The site on TusD, a sulfurtransferase complex subunit from Buchnera aphidicola, posed a problem of mixed chemistry. Aromatic and aliphatic side chains from a helix and neighboring strands lay beside a polar, charged loop. A nanobody had to cover the greasy surface without leaving polar groups stranded.

Target sequence: MKFTIIVSSGIEKQGLISAYLFSYHLLKLKHKLIGVFFYSEGVLNSNSMILKKEKKLDVICKWEFLSNKFHFPLHICSNAGLRKGILSNVDAGILGFQEGNLRNSFQYSGLSEWFALVSKCDRMIHF

Starting nanobody: QVQLQESGGGLVQAGGSLRLSCAASGNVSSIFIMGWYRQAPGKEREFVAAIFRDGGTGYADSVKGRFTISRDNAKNTVYLQMNSLKPEDTAVYYCASDMMNYWGQGTQVTVSS

Computed backbone of the complex, before any changes:
């Protein structure tokens, strides 16, 4: 089956971890993951400036490894990202900052572009 | 379980308007996204419009500016206002919740020139 996953859980919520574990297991079962879309509070998970207590507890690094290994995109909602202070290097430059805080493995997507990308998925799971 | 019931389809002349409705019942509190897809004869199903629980909307490029999706949370109903209809809009229109997790039966829209 082809899945898409929406994460709206913020950095202090267990939903991010649950979404990761679900994604890991569906890929082990040979299902396809079309992409993961971070929306609402979920966009905060793409902030490269968040300090982690221990690197092995960094769920975002695990997401990035999984995304690279199985070749699926990590998207954040462009509007939600901008509203919550998540800037690409391009946007940061336009606004006069030295660099952005969007982790390199994540990319912006608008709702319309995202729906076009995942329009043929079989299941959507929201965390 | 979620059940979806479409209504509002029909025959209309090019340039005309139709309003589709999709009423949701069952476990409606679990629905995050409601939307519309369409399939013309001999073509693949395509995305038309969707609305998130928080009101965010997305549209296919082919309908932007002509179609408007809206939501009445009190009635658990989603509407698709279709204006400036073209013969190319002729298709069966399906309501779907949470992308493709639940589907309605479809309603036929036919646009004559």
């Amino acid at each position: 089956m082809k899945f898409t996953i929406i994460v709206s859980s913020g950095i202090e919520k267990q939903g991010l971890i649950s979404a990761y574990l679900f994604s890991y297991h569906l890929l082990k079962l040979k299902h396809k993951l079309i992409g993961v879309f971070f929306y609402s509070e979920g966009v905060l998970n793409s902030n490269s400036m968040i300090l982690k207590k221990e690197k092995k507890l960094d769920v975002i690094c695990k997401w990035e490894f999984l995304s690279n290994k199985f070749h699926f995109p990590l998207h954040i909602c462009s509007n939600a990202g901008l509203r919550k202070g998540i800037l690409s290097n391009v946007d940061a430059g336009i606004l006069g900052f030295q660099e952005g805080n969007l982790r390199n493995s994540f990319q912006y997507s608008g709702l319309s572009e995202w729906f076009a990308l995942v329009s043929k998925c079989d299941r959507m799971i929201h965390f | 379980q979620v059940q979806l019931q479409e209504s509002g389809g029909g025959l209309v002349q090019a340039g005309g308007s139709l309003r589709l409705s999709c009423a949701a019942s069952g476990n409606v509190s679990s629905i995050f996204i409601m939307g519309w897809y369409r399939q013309a004869p001999g073509k693949e199903r395509e995305f038309v419009a969707a609305i998130f629980r928080d009101g965010g909307t997305g549209y296919a490029d082919s309908v932007k500016g002509r179609f408007t999706i809206s939501r009445d949370n009190a009635k658990n109903t989603v509407y698709l206002q279709m204006n400036s209809l073209k013969p190319e809009d002729t298709a069966v229109y399906y309501c779907a919740s949470d992308m493709m997790n639940y589907w309605g039966q479809g309603t036929q829209v036919t646009v004559s020139s």

Every structure and every effect on binding described here came from a prediction model, and none was measured. Numbering runs sequentially along each chain rather than following an antibody scheme.

At the start, the nanobody's Ile33, Phe47, Ala50, Phe52 and Met99 surrounded target Phe115. Binder Asp54 hydrogen-bonded to target Tyr39, and framework Glu44 formed a salt bridge with target Lys120.

## Variant 1: Phe52Tyr

Phe52, in CDR2, packed against target Tyr39, Leu111 and Phe115. Replacing it with tyrosine was predicted to diminish binding, and the model could not place the nanobody with confidence. The added hydroxyl may have found neither room nor a partner among these largely nonpolar neighbors.

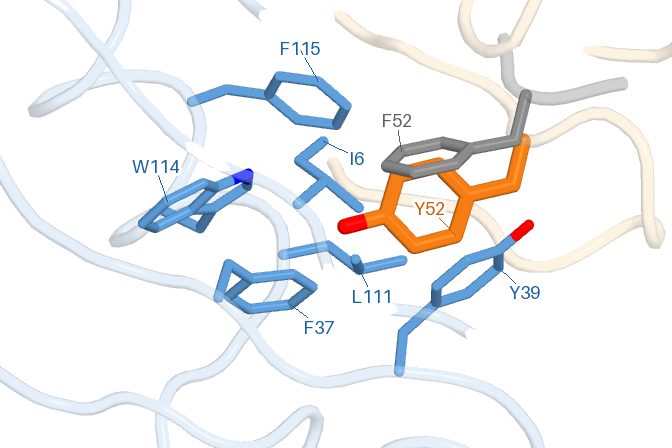
Phe52Tyr beside target Tyr39, Leu111 and Phe115, with the old side chain in gray, the new one in orange and target residues in blue. The close-ups each come from a single predicted structure, whose polar contacts are dashed; a bond that most other predictions lack is treated as absent in the text.

## Variant 2: Ile33Leu/Phe52Pro/Tyr59His

Ile33, in CDR1, touched target Phe115 and Met124, Phe52 sat in its hydrophobic patch, and the backbone of Tyr59 hydrogen-bonded to target Ser112. The triple variant was inferior by the score and had no reliable pose. Proline could have cost packing and distorted CDR2, but the three effects could not be separated.

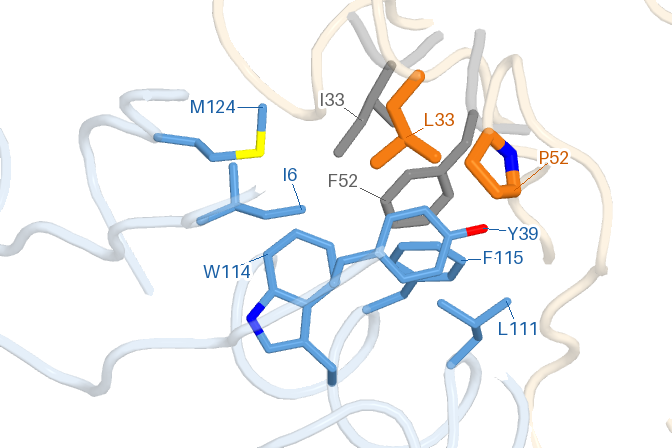
Phe52Pro and Ile33Leu with target Tyr39, Leu111, Phe115 and Met124.

## Variant 3: Phe32Tyr

In CDR1, Phe32 lay against target Ile6, Tyr39, Met124 and His126. With tyrosine there, the nanobody was less likely to bind, by the model, and its placement became uncertain. A ring already close to the target's strands may have had no space for a hydroxyl.

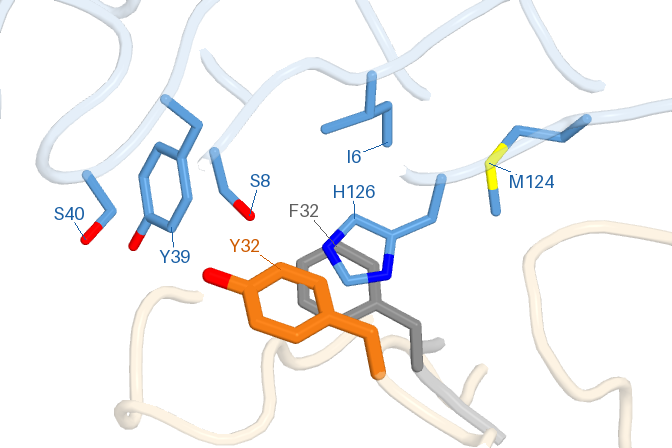
Phe32Tyr with target Ile6, Tyr39, Met124 and His126.

## Variant 4: Ala50Ser

The methyl group of Ala50, in CDR2, rested on target Phe115. Serine was predicted to diminish binding, and no dependable pose emerged. Burying a hydroxyl against an aromatic ring probably meant giving up water for little in return.

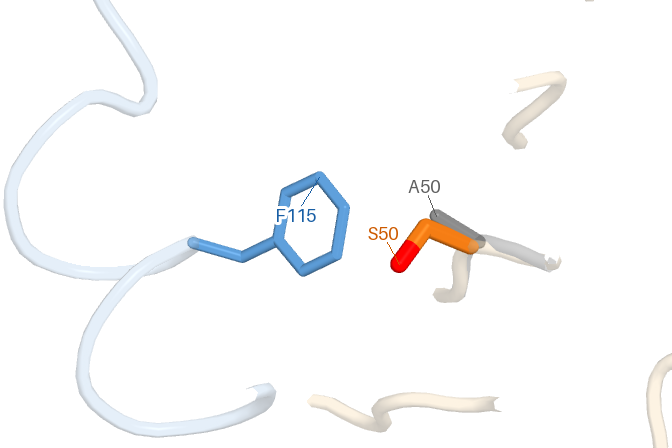
Ala50Ser beside target Phe115, with the variant laid onto the earlier design's pose.

## Variant 5: Phe32Leu

This change put a smaller, branched side chain in place of the ring that touched target Ile6, Tyr39, Met124 and His126. It was predicted to boost binding and became the running best. Leu32 kept Ile6 and His126, binder Phe52 gained a contact with Ile6, and binder Ile33 lost one with Met124. Since the larger tyrosine had done the opposite, reduced bulk may have let the loops settle more comfortably.

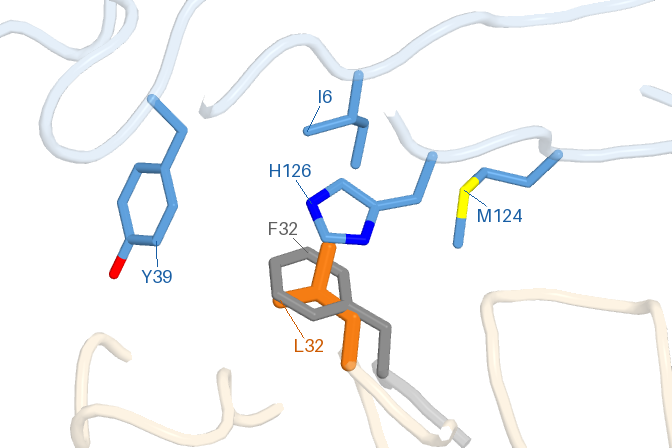
Phe32Leu with target Ile6, Tyr39, Met124 and His126.

## Variant 6: Met100Arg

In the running best, Met100 of CDR3 lay along the target loop at Ser119, Lys120 and Cys121. Arginine proved superior by the score and was carried forward. It hydrogen-bonded to the backbone of Ser119 and packed against Lys120, while the nanobody's framework Tyr37 gained its own hydrogen bond to the Ser119 backbone. The gain plausibly came from better satisfying the loop's polar groups.

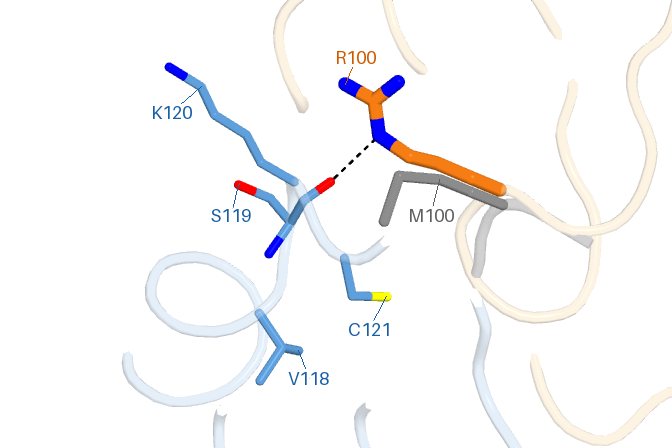
Met100Arg with target Ser119, Lys120 and Cys121.

## Variant 7: Ala50Leu

Ala50, whose one partner was target Phe115, was enlarged to leucine. This made the nanobody far less likely to bind, by the model, and left it without a credible pose. Leucine suits an aromatic neighbor chemically, so the likely trouble was lack of space.

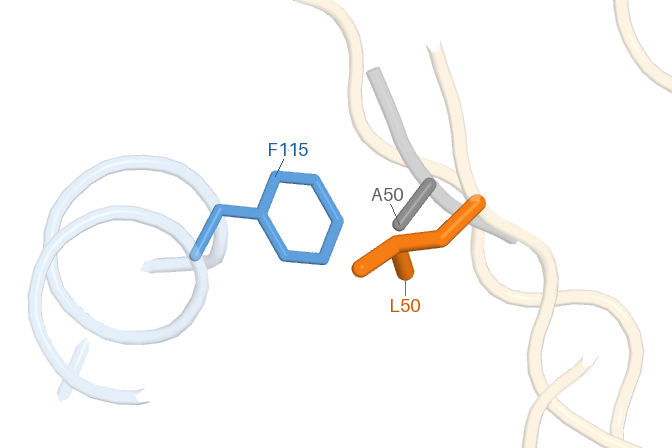
Ala50Leu beside target Phe115.

## Variant 8: Thr57Ala

Thr57, in CDR2, only grazed target Leu111, Ser112 and Phe115. Trimming it to alanine was predicted to boost binding, and this became the running best. Ala57 still brushed Leu111 and Phe115, and binder Tyr37 now packed on target Ser119. A slightly closer seating was possible, though such faint local contacts did not explain the gain.

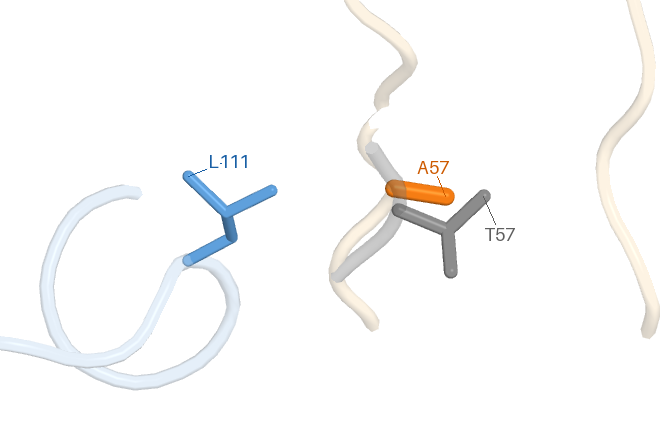
Thr57Ala beside target Leu111.

## Variant 9: Phe52Met/Asp98Asn/Arg100Ala

By now Phe52 touched target Ile6, Phe37, Tyr39, Leu111 and Phe115. In CDR3, Asp98 packed on target Met124, and Arg100 engaged Ser119 and Lys120. Together the three changes were superior by the score, and all were kept.

Met52 retained Tyr39, Leu111 and Phe115, Asn98 stayed on Met124, and Ala100 packed on target Cys121 and Asp122. The backbone of binder Arg45 gained a hydrogen bond to Lys120, while binder Leu32 lost a contact it had picked up with Met124. A flexible methionine, a neutral amide beside a nonpolar group and a smaller residue at the loop could each have helped, but none was tested alone. Arginine's hydrogen bond was evidently dispensable in this combination.

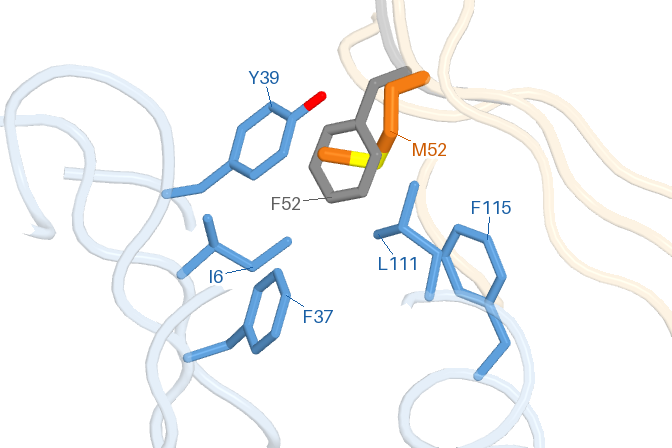
Phe52Met with target Ile6, Phe37, Tyr39, Leu111 and Phe115.

## Variant 10: Gly58Thr

Gly58, in CDR2, skimmed the target helix at Leu111, Ser112 and Phe115. Threonine was predicted to diminish binding sharply, and the model found no convincing arrangement. Glycine's light contacts may have concealed a close backbone approach that left no room for a branched side chain.

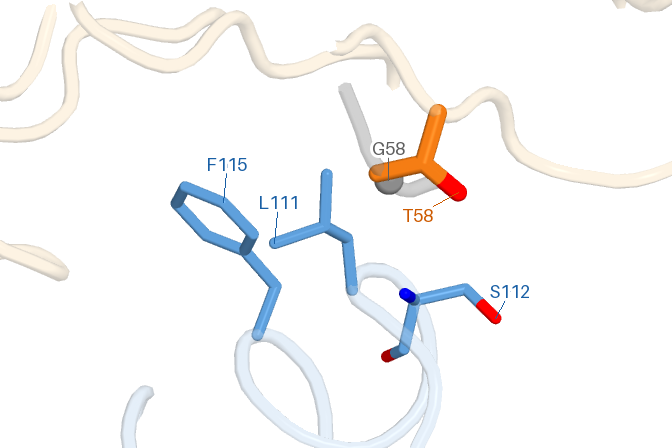
Gly58Thr with target Leu111, Ser112 and Phe115.

## Variant 11: Ala50Phe

Here an aromatic ring replaced the methyl that met target Phe115. The variant was far inferior by the score, with no trustworthy pose. Two rings can stack only when there is space, and the serine, leucine and phenylalanine results together suggested a tight, nonpolar niche.

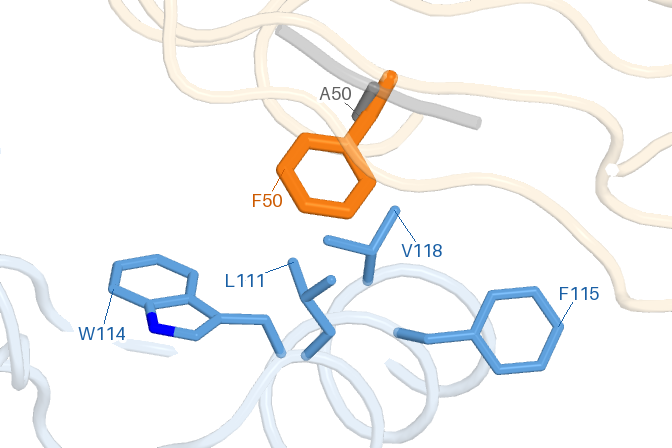
Ala50Phe with target Leu111, Trp114, Phe115 and Val118.

## Variant 12: Asn98His

Asn98 packed against target Met124. With histidine, binding was much less likely, by the model. His98 still touched Met124, and binder Phe47 gained target Ala116, but three polar links disappeared: binder Tyr37 to target Ser119, and binder Glu44 and Arg45 to target Lys120. The ring probably shifted the nanobody enough to disengage its framework from the loop.

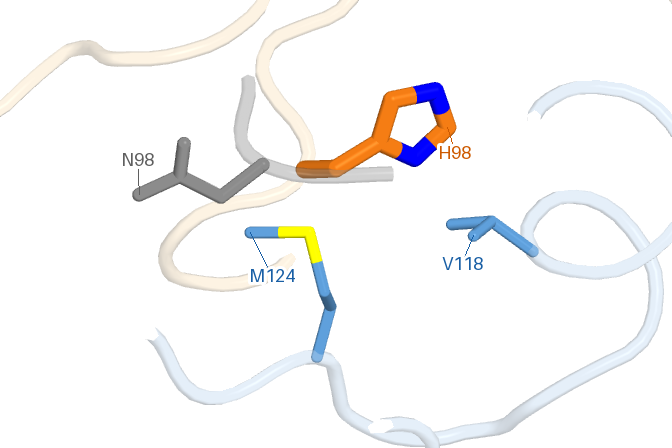
Asn98His with target Val118 and Met124.

## Variant 13: Gly58Arg

A long, charged side chain went in where Gly58 lightly touched target Leu111, Ser112 and Phe115. The change was predicted to diminish binding greatly, and the pose was unresolved. Arginine is flexible and unbranched near the backbone, so the result hinted that any side chain here might intrude.

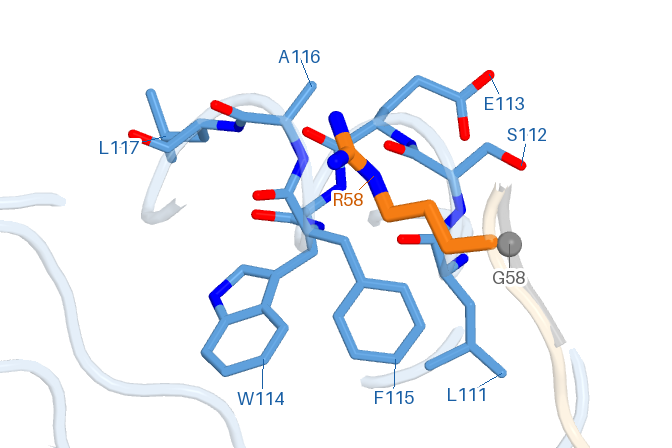
Gly58Arg with target Leu111, Ser112, Glu113 and Phe115, the variant laid onto the earlier design's pose.

## Variant 14: Asn101Leu

Asn101, in CDR3, hydrogen-bonded to the backbone of target Met124. Leucine, similar in size but nonpolar, was inferior by the score. It made no persistent target contact, and binder Ala100 lost Cys121 and Asp122, although Leu32 regained Met124. The amide had probably anchored this part of CDR3 to the target strand.

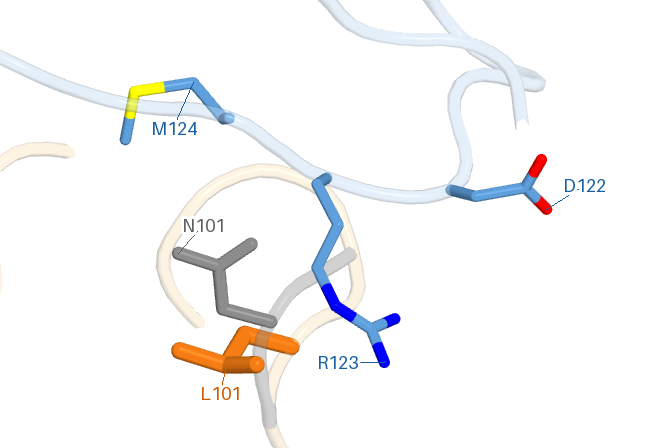
Asn101Leu with target Asp122, Arg123 and Met124.

## Variant 15: Ala100His

Ala100 sat against target Cys121 and Asp122. Histidine left the nanobody less likely to bind, by the model. It kept both contacts and added hydrogen bonds to the backbones of Ser119 and Cys121, and binder Leu32 regained Met124. However, binder Tyr37 lost both its hydrogen bond and its packing with Ser119. Size alone was an unlikely cause, since arginine had been accommodated earlier, but the rigid ring may have displaced Tyr37.

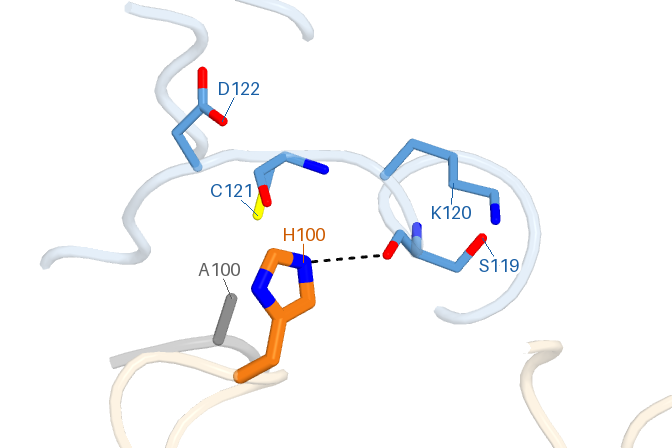
Ala100His with target Ser119, Lys120, Cys121 and Asp122.

## Variant 16: Ile33Arg/Gly58Met/Asn101Phe

Ile33 now packed on target Ile6, Phe115 and Met124, Gly58 skirted the helix, and Asn101 bonded to the Met124 backbone. The combination was far inferior by the score and could not be docked with confidence. It put a charge among hydrophobic residues, added bulk by the helix and removed a hydrogen-bonding amide, any of which might have been responsible.

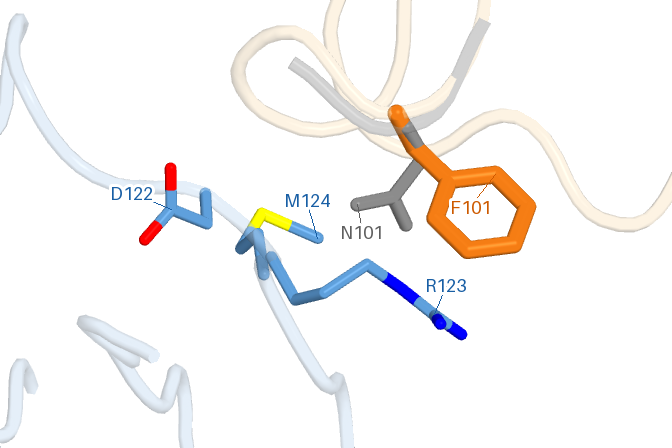
Asn101Phe with target Asp122, Arg123 and Met124, the variant laid onto the earlier design's pose.

## Variant 17: Gly58Pro

Proline replaced the glycine that brushed target Leu111, Ser112 and Phe115. The model judged this variant far less likely to bind and settled on no pose. Proline adds bulk and restricts the backbone, so, like the other replacements here, it may have spoiled either a close approach or a conformation that depended on glycine.

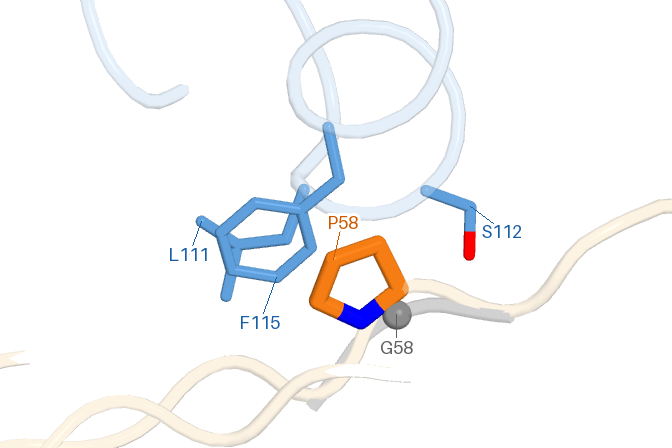
Gly58Pro with target Leu111, Ser112 and Phe115, the variant laid onto the earlier design's pose.

## Variant 18: Tyr59Lys

Tyr59 reached target Ser112 through a backbone hydrogen bond. Lysine left predicted binding essentially unchanged, and the running best stayed as it was. Lys59 kept the bond, although binder Arg45 lost its link to target Lys120. The side chain presumably mattered little because the main chain made the contact.

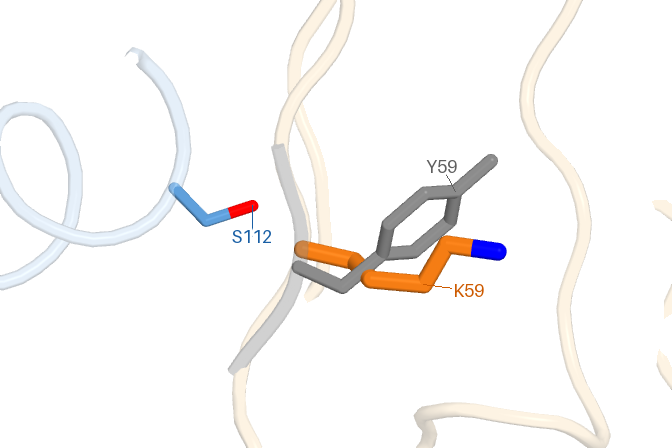
Tyr59Lys beside target Ser112.

## The final design and the site

The best design overall was variant 9, which differed from the start by Phe32Leu/Phe52Met/Thr57Ala/Asp98Asn/Met100Ala. It was far superior to the starting nanobody by the score, and its interface was predicted with confidence.

Final nanobody: QVQLQESGGGLVQAGGSLRLSCAASGNVSSILIMGWYRQAPGKEREFVAAIMRDGGAGYADSVKGRFTISRDNAKNTVYLQMNSLKPEDTAVYYCASNMANYWGQGTQVTVSS

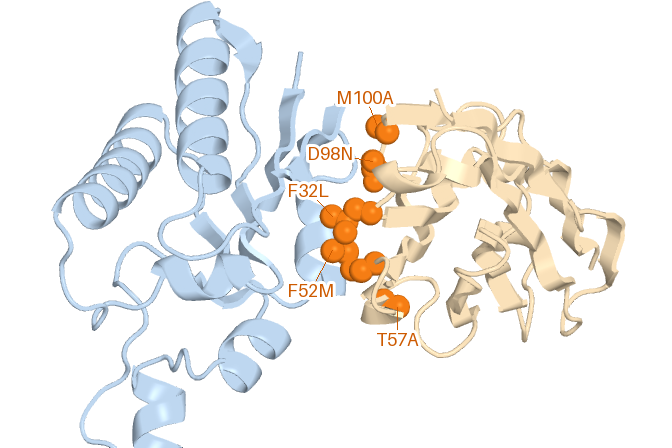
The whole final complex, with the target in pale blue, the nanobody in pale orange and side chains that differ from the start as orange spheres.

The predictions favored a close-fitting, nonpolar cover for target Phe115 and its neighbors, supplied by binder Ile33, Phe47, Ala50, Met52 and Met99, with Leu32 on target Ile6 and His126. Position 32 did best with leucine, and position 52 accepted phenylalanine or methionine, while tyrosine was disfavored at both. Next to the target helix the model preferred very small residues: alanine at 50 and 57 and glycine at 58. Bulk at 50 or any tested replacement at 58 carried a large predicted penalty, whereas position 59, bonding through its backbone, tolerated lysine.

Around that core, the favored design placed polar groups on the target's loop and strands. Binder Asn101 held the Met124 backbone, Asp54 bonded to Tyr39, and framework Tyr37, Glu44 and Arg45 engaged Ser119 and Lys120. The predictions favored keeping the amide at 101, and asparagine at 98 and alanine at 100 over histidine. They argued against changes that bought a new local contact at the expense of the framework's hold on the loop.